The site on this phage protein posed a problem of mixed chemistry. Its helices carried aromatic and aliphatic side chains close to both acids and bases, with a strand and a loop alongside. A binder had to cover the greasy parts while accommodating charges of either sign.

The target sequence: MNDQQIEKEIAANGKTAARVTPEHIASIIASEHYFTAADGARFAHVQRSETYSVKIPDQPDELELLTFCVLVLKNGFTVTGESACASPENFDEEIGRKIARQNAVNKIWMLEGYLLKQKLSEQ

The starting binder, a nanobody: QVQLQESGGGLVQAGGSLRLSCVASGRISSSAMTVWFRQAPGKERKFVAAILGNIIGYAESVKGRFTISRDNAKNTVHLQMNSLKPEDTAVYYCHSYDSKTKGDYWGKGTQVTVSS

Computed backbone of the complex, before any changes:
Amino acid sequence: MNDQQIEKEIAANGKTAARVTPEHIASIIASEHYFTAADGARFAHVQRSETYSVKIPDQPDELELLTFCVLVLKNGFTVTGESACASPENFDEEIGRKIARQNAVNKIWMLEGYLLKQKLSEQ
Amino acid sequence: QVQLQESGGGLVQAGGSLRLSCVASGRISSSAMTVWFRQAPGKERKFVAAILGNIIGYAESVKGRFTISRDNAKNTVHLQMNSLKPEDTAVYYCHSYDSKTKGDYWGKGTQVTVSS
């Protein structure tokens, strides 16, 4: 990963003042949850139905190509990431999950960076 | 061709427990959604519980009493039913939908009868 490469260069140059690290980001994730937009819509439809007389409706095929990742942090905060595939022929569930997860993790980097700056400003 | 088979139904006294199983005879995606429905005589089928990956949902009438779980190694979904009430009496059906293949599979149902 590019982050790991950057970390190795920082350590090699002796730049070890307070910072957010990949190990810290990983340590604060409590759980990970994945589903496509189609999965979510179908689950919600089933849960609202008092009867099964309404068939689960056909959904736009595009919903199968949108993958969500929800990360729950140890402090209870939630962060989402998404991955959209342009065509069904290129859809890969594992790749979609990895991209969605990375996009969620990128948000955590920003949040943790802000938090660190805030803490330092209060010293 | 995927077929679903329910088991574990029977007659039980109110306050008792039963464990239902839904076994698939063929390969179903680990991301397929499995739903338990129930149908009392003369009534429409009603949602009981669903599982999709690690996402779980329950009908309000069974929340806290029923637990749905999945054993991927055995291709089986379970419904643990505790603190059973006479109003839980119904035929219980499992349903699995695979969004990739559009496969829509039902079991034959298993009777649960809760006596007062």
């Amino acid at each position: 990963m590019n982050d790991q490469q950057i970390e190795k260069e920082i350590a090699a140059n002796g730049k070890t003042a307070a910072r957010v690290t990949p190990e810290h980001i990983a340590s604060i994730i409590a759980s990970e949850h994945y589903f496509t937009a189609a999965d979510g819509a179908r689950f919600a439809h089933v849960q609202r139905s008092e009867t099964y007389s309404v068939k689960i409706p056909d959904q736009p095929d595009e919903l199968e190509l949108l993958t969500f990742c929800v990360l729950v942090l140890k402090n209870g905060f939630t962060v989402t990431g998404e991955s959209a595939c342009a065509s069904p022929e290129n859809f890969d569930e594992e790749i979609g999950r990895k991209i969605a997860r990375q996009n969620a993790v990128n948000k955590i980097w920003m949040l943790e960076g802000y938090l660190l700056k805030q803490k330092l400003s209060e010293q | 061709q995927v077929q679903l088979q329910e088991s574990g139904g029977g007659l039980v006294q109110a306050g008792g427990s039963l464990r239902l199983s839904c076994v698939a005879s063929g390969r179903i995606s680990s991301s397929a959604m499995t739903v338990w429905f129930r149908q009392a005589p003369g009534k429409e089928r009603k949602f009981v519980a669903a599982i999709l990956g690690n996402i779980i949902g329950y009908a309000e009438s069974v929340k806290g009493r029923f637990t749905i779980s999945r054993d991927n190694a055995k291709n089986t979904v379970h419904l643990q039913m505790n603190s059973l009430k006479p109003e839980d009496t119904a035929v219980y059906y499992c349903h699995s939908y695979d969004s990739k293949t559009k496969g829509d599979y039902w079991g034959k149902g298993t009777q649960v009868t809760v006596s007062s």

Positions are numbered sequentially along each chain, rather than by an antibody convention. Every structure and outcome here was a computer prediction, with binding judged by a model's score for the interface and never measured. Each variant was built on and compared with the incumbent, the best design up to that point.

## Positions 33 and 57

Replacing M with I at position 33 and G with L at position 57 gave a much poorer predicted binder. In CDR1, M33 had rested against the target's R42 and F43, while G57 in CDR2 had grazed its F43 and Q47. The variant could not be placed reliably. Branched side chains may have fitted badly around F43, but the blame could not be divided.

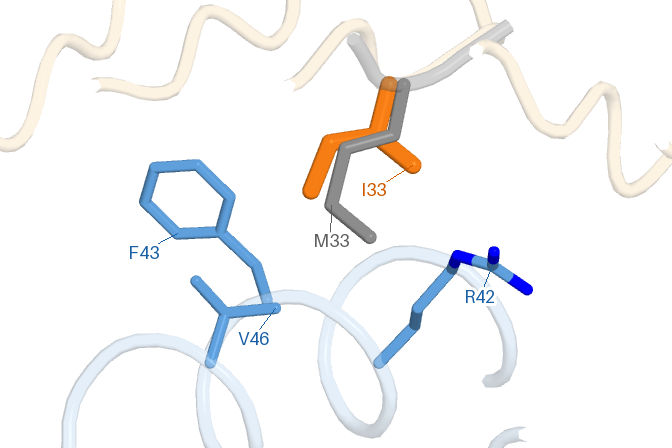
M to I at position 33 near R42, F43 and V46, with the old side chain gray, the new one orange and target residues blue. The close-ups each come from a single predicted structure, whose polar contacts are dashed; the text counts only contacts that most of the models share.

## Glutamine at 57

On its own, G to Q at position 57 was predicted to be harmful. It put a long polar side chain where glycine had only brushed the target's F43 and Q47. The model settled on no convincing arrangement, so the cause remained unclear.

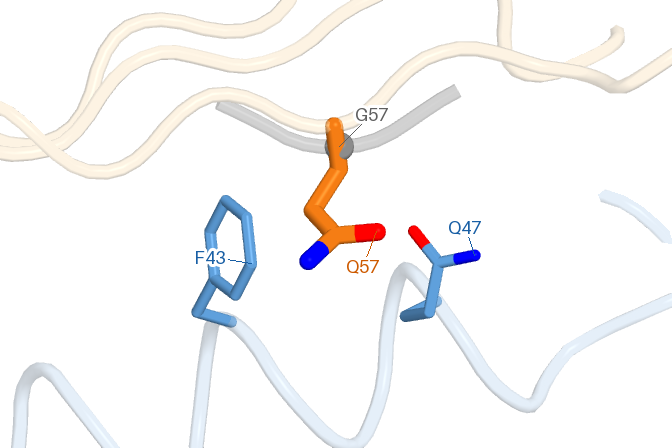
G to Q at position 57, beside the target's F43 and Q47.

## Arginine at 102

K to R at position 102 left predicted affinity about the same. This CDR3 lysine had formed a salt bridge with the target's D61, and arginine's broader charged group reached both D61 and E64. The binder's D104 also met the target's K55, but hydrogen bonds from binder R45 to target Y52 and from binder S99 to target E64 disappeared. Gains and losses may have cancelled, and lysine stayed.

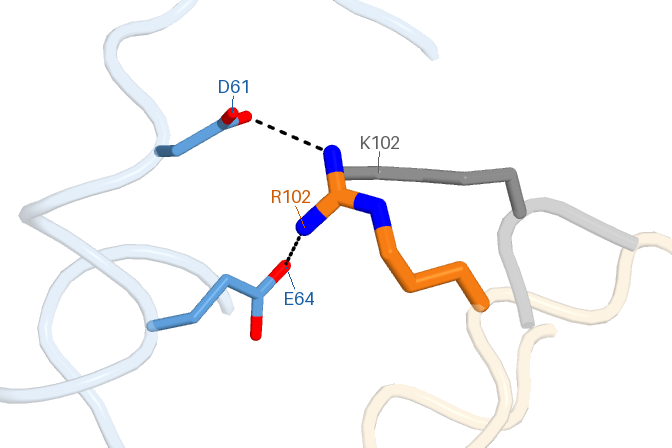
K to R at position 102, with the target's D61 and E64.

## Positions 35 and 52

The variant combining V to L at position 35 with L to F at position 52 was far inferior by the score. The binder's V35 had touched the target's V46, and its L52 had lain against D39 and F43. No dependable complex emerged. Both replacements added bulk against the same helix, so crowding was plausible at either position.

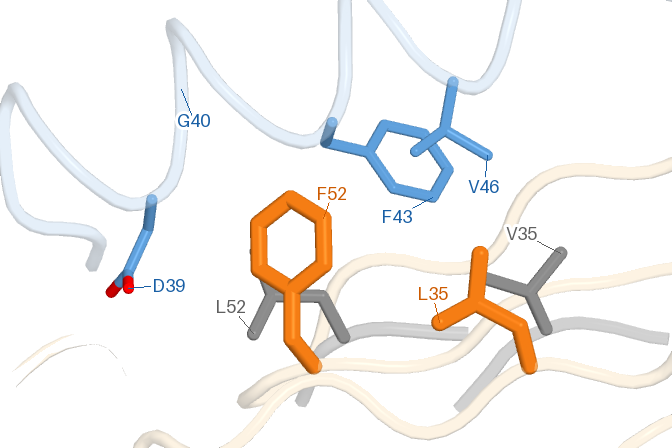
L to F at position 52 and V to L at position 35, facing the target's D39, G40, F43 and V46.

## Aspartate at 54, alanine at 57

Together, N to D at position 54 and G to A at position 57 were predicted to be harmless. Aspartate, shaped much like asparagine, kept the hydrogen bond from CDR2 to the target's H33. Alanine made fuller contact with the target's F43 and Q47, and the binder's M33 reached V46. The extra contact brought no clear advantage, and the incumbent remained.

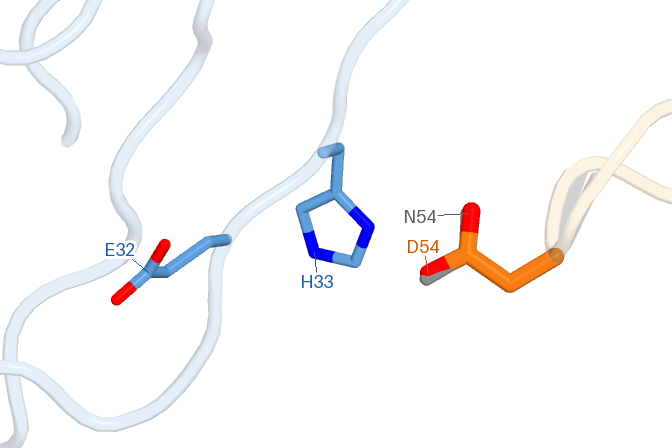
N to D at position 54, near the target's E32 and H33.

## Aspartate at 54, serine at 57

Predicted affinity also held steady when N to D at position 54 came with G to S at position 57. Serine leaned on the target's F43 and hydrogen-bonded to Q47, but the binder's D54 had no lasting partner. Elsewhere, binder D104 gained a salt bridge to target K55, while binder R45 lost its backbone bond to Y52. This apparent trade was not carried forward.

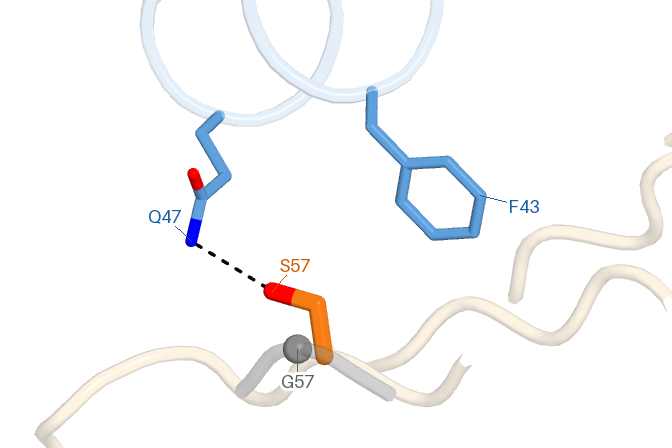
G to S at position 57, alongside the target's F43 and Q47.

## Glutamate at 104

D to E at position 104 produced a better predicted binder, which became the incumbent. The CDR3 aspartate had skimmed the target's Y52, whereas the longer glutamate lightly touched S53 and V54. The binder's Y97 gained contact with target K55, although the hydrogen bonds from binder R45 and S99 were lost. CDR3 may have sat more comfortably along the target's loop, but these contacts did not clearly explain the gain.

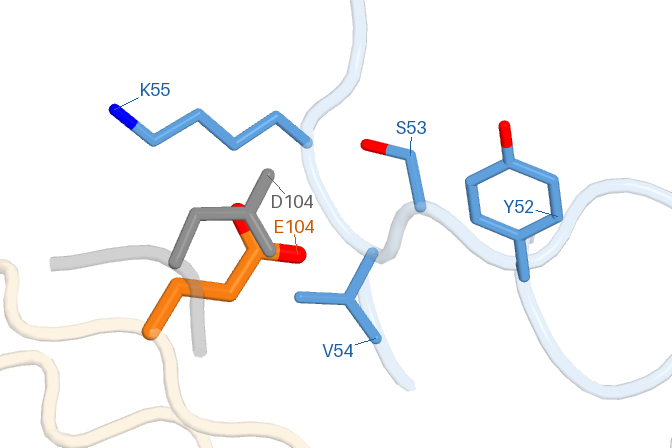
D to E at position 104, by the target's Y52, S53, V54 and K55.

## Positions 33 and 99

Predicted affinity decreased sharply with M to D at position 33 and S to K at position 99. Methionine had covered the target's R42, F43 and V46, while the CDR3 serine had sat at the fringe of D39, R42 and E64. The model found no reliable placement. A charge against a greasy surface or a long lysine in serine's space could each have been responsible.

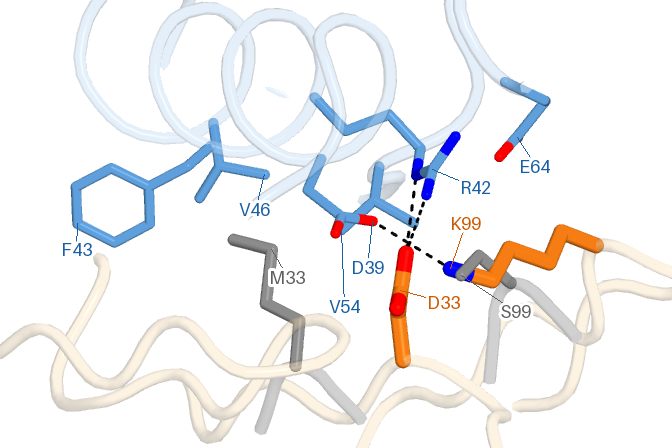
M to D at position 33 and S to K at position 99, among the target's D39, R42, F43, V46, V54 and E64.

## Valine at 55

I to V at position 55 was inferior by the score. The CDR2 isoleucine had nestled against two target rings, F35 and F43. Valine is one carbon shorter and perhaps covered them less well, though there was no trustworthy complex in which to check.

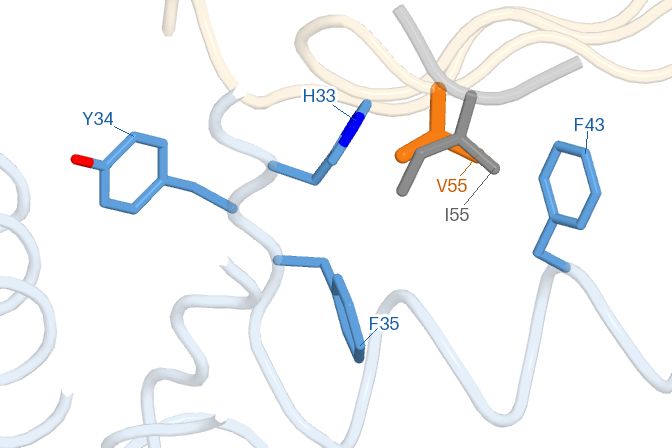
I to V at position 55, near the target's H33, Y34, F35 and F43.

## Tyrosine at 99

S to Y at position 99 was predicted to be very harmful. Serine had made only glancing contact with the target's D39, R42 and E64, and the variant had no well-defined position on the target. Light contact need not mean spare room, and the ring may have been too large.

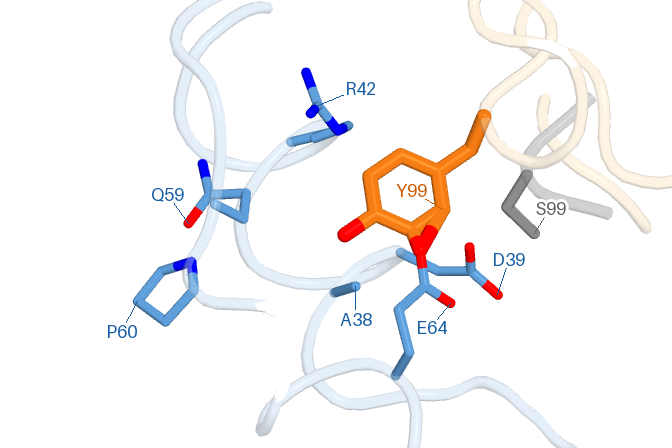
S to Y at position 99, with target residues including D39, R42 and E64.

## Lysine at 95

With H to K at position 95, the variant was about level by the score. Histidine, at the base of CDR3, had touched the target's V54; lysine instead lay against Y52 and hydrogen-bonded to it. The binder's E44 gained contact with target T51, and its Y97 exchanged target K55 for I56. The contacts shifted without evident benefit, so histidine stayed.

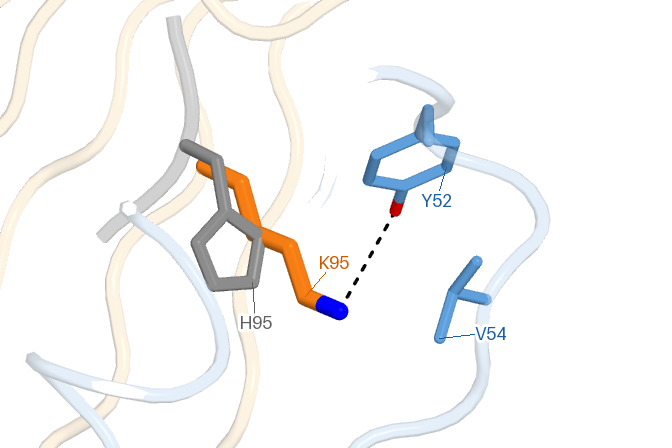
H to K at position 95, beside the target's Y52 and V54.

## Arginine at 104

E to R at position 104 made a poorer predicted binder. Glutamate had brushed the target's S53 and V54, and the arginine variant could not be positioned with confidence. A larger, positive side chain may have been unwelcome near a loop that already carried K55.

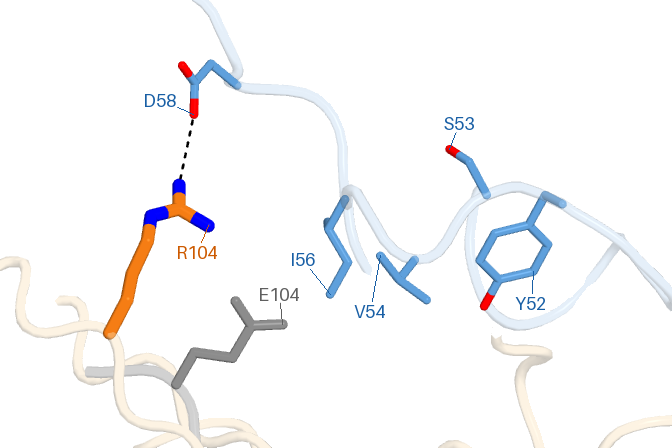
E to R at position 104, with the target's Y52, S53, V54, I56 and D58.

## Positions 53 and 57

Predicted affinity increased with G to E at position 53 and G to Q at position 57, and both were carried forward. In CDR2, G53 had lacked a steady partner; glutamate formed a salt bridge with the target's R97, despite approaching the like-charged E93. Q57 settled against the target's F43, which glycine had only grazed. The binder's K102 regained its bridge to D61, while its F47 lost contact with Q47.

Q57 alone had been predicted to be harmful, which made the R97 bridge an attractive explanation. However, that test used an earlier incumbent, and E53 was never tried alone, so the credit belonged to the pair.

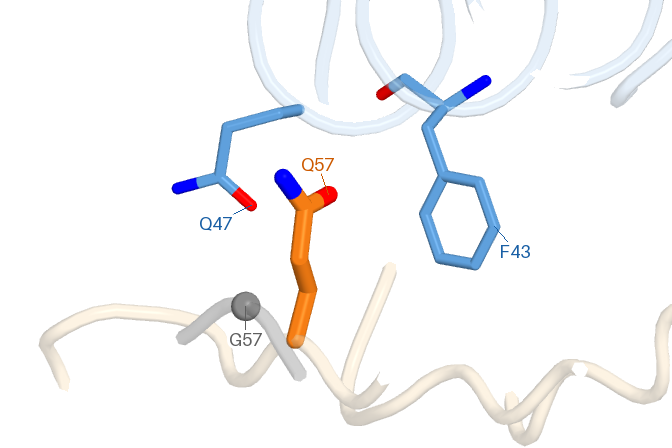
G to Q at position 57, next to the target's F43 and Q47.

## Positions 35 and 54

V to Q at position 35, together with N to Q at position 54, gave a far poorer predicted binder. Valine had lightly touched the target's V54, and asparagine had hydrogen-bonded to H33 and the backbone of E32. No credible complex was found. The longer amide at 54 may have overshot its partners, or a polar group at 35 may have suited its greasy surroundings badly.

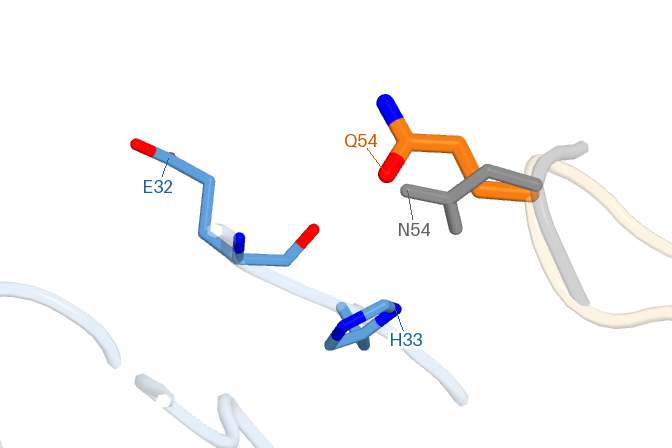
N to Q at position 54 near the target's E32 and H33, with the variant laid onto the earlier design's pose.

## Aspartate at 99

S to D at position 99 caused a large decrease in predicted affinity. Where serine had just reached the target's D39, R42 and E64, aspartate put a negative charge close to D39. A new salt bridge from binder K102 to target E64 did not compensate. Repulsion probably contributed, but the earlier tyrosine result suggested a broader preference for a small, neutral residue.

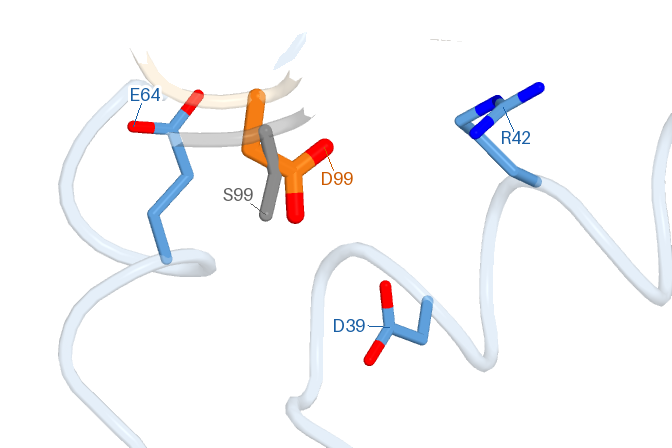
S to D at position 99, among the target's D39, R42 and E64.

## Aspartate at 95

H to D at position 95 was predicted to be helpful, and this variant became the incumbent. Aspartate kept histidine's contact with the target's V54 and added a hydrogen bond to its backbone. In the binder's framework, F37 gained contact with target V46 and S53, and F47 returned to Q47. A short acceptor may have drawn the surfaces closer in a way that neither histidine nor lysine had.

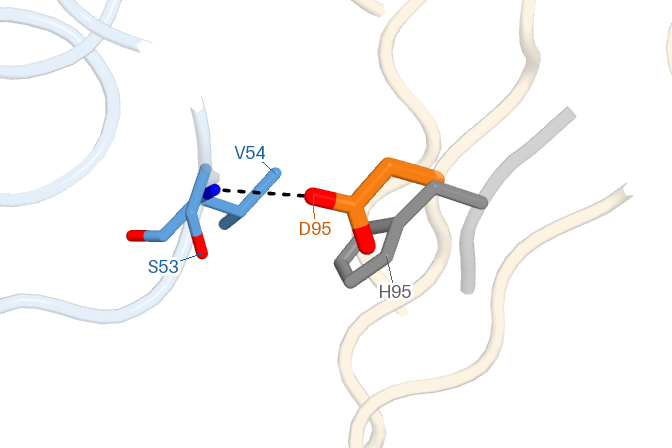
H to D at position 95, with the target's S53 and V54.

## Leucine at 28

I to L at position 28 was predicted to be harmless. Neither side chain at this CDR1 position made sustained contact with the target, which probably explained the lack of effect. Isoleucine was retained.

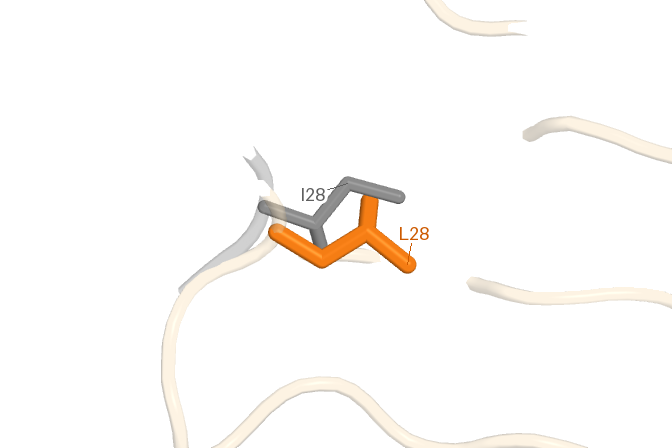
I to L at position 28, with no target residue close enough to be drawn.

## What the predictions favored

The best design combined D to E at position 104, G to E at position 53, G to Q at position 57 and H to D at position 95. It was a far better predicted binder than the start, although confidence in its modelled interface was only moderate.

Its sequence: QVQLQESGGGLVQAGGSLRLSCVASGRISSSAMTVWFRQAPGKERKFVAAILENIIQYAESVKGRFTISRDNAKNTVHLQMNSLKPEDTAVYYCDSYDSKTKGEYWGKGTQVTVSS

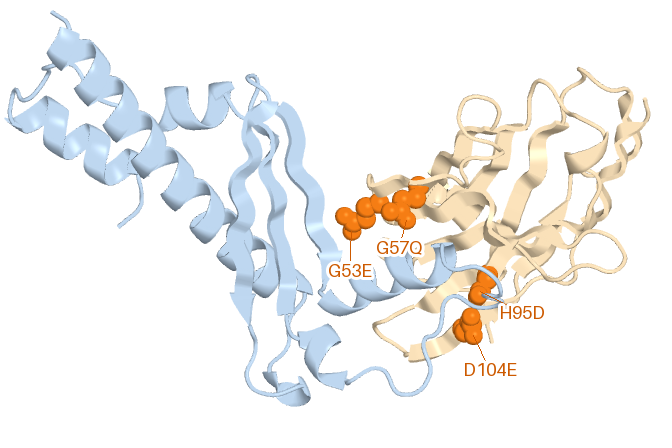
The whole final complex, with the target pale blue, the binder pale orange and side chains that differ from the start as orange spheres.

The predictions favored a closely fitted nonpolar surface over the target's F35, F43 and V46, supplied by the binder's M33, V35, F47, A50, L52 and I55. Framework aromatics F37 and W106 covered the target's Y52, and the binder's Y97 lay against R42, V54 and K55.

Polar groups surrounded that core. Acids at binder positions 95 and 104 were favored along the target's loop, where both ultimately hydrogen-bonded to the V54 backbone and E104 also bonded to S53. The binder's E53 paired with target R97, and its K100 and K102 with E93 and D61. A short polar N54 met the target's E32 and H33, while Q57, favored only alongside E53, bonded to Q47.

The predictions argued against shortening the binder's I55, placing arginine at 104, or exchanging the small, neutral S99 for a bulky or acidic residue. More tentatively, since those replacements came in pairs, they discouraged added bulk or polarity in the nonpolar core.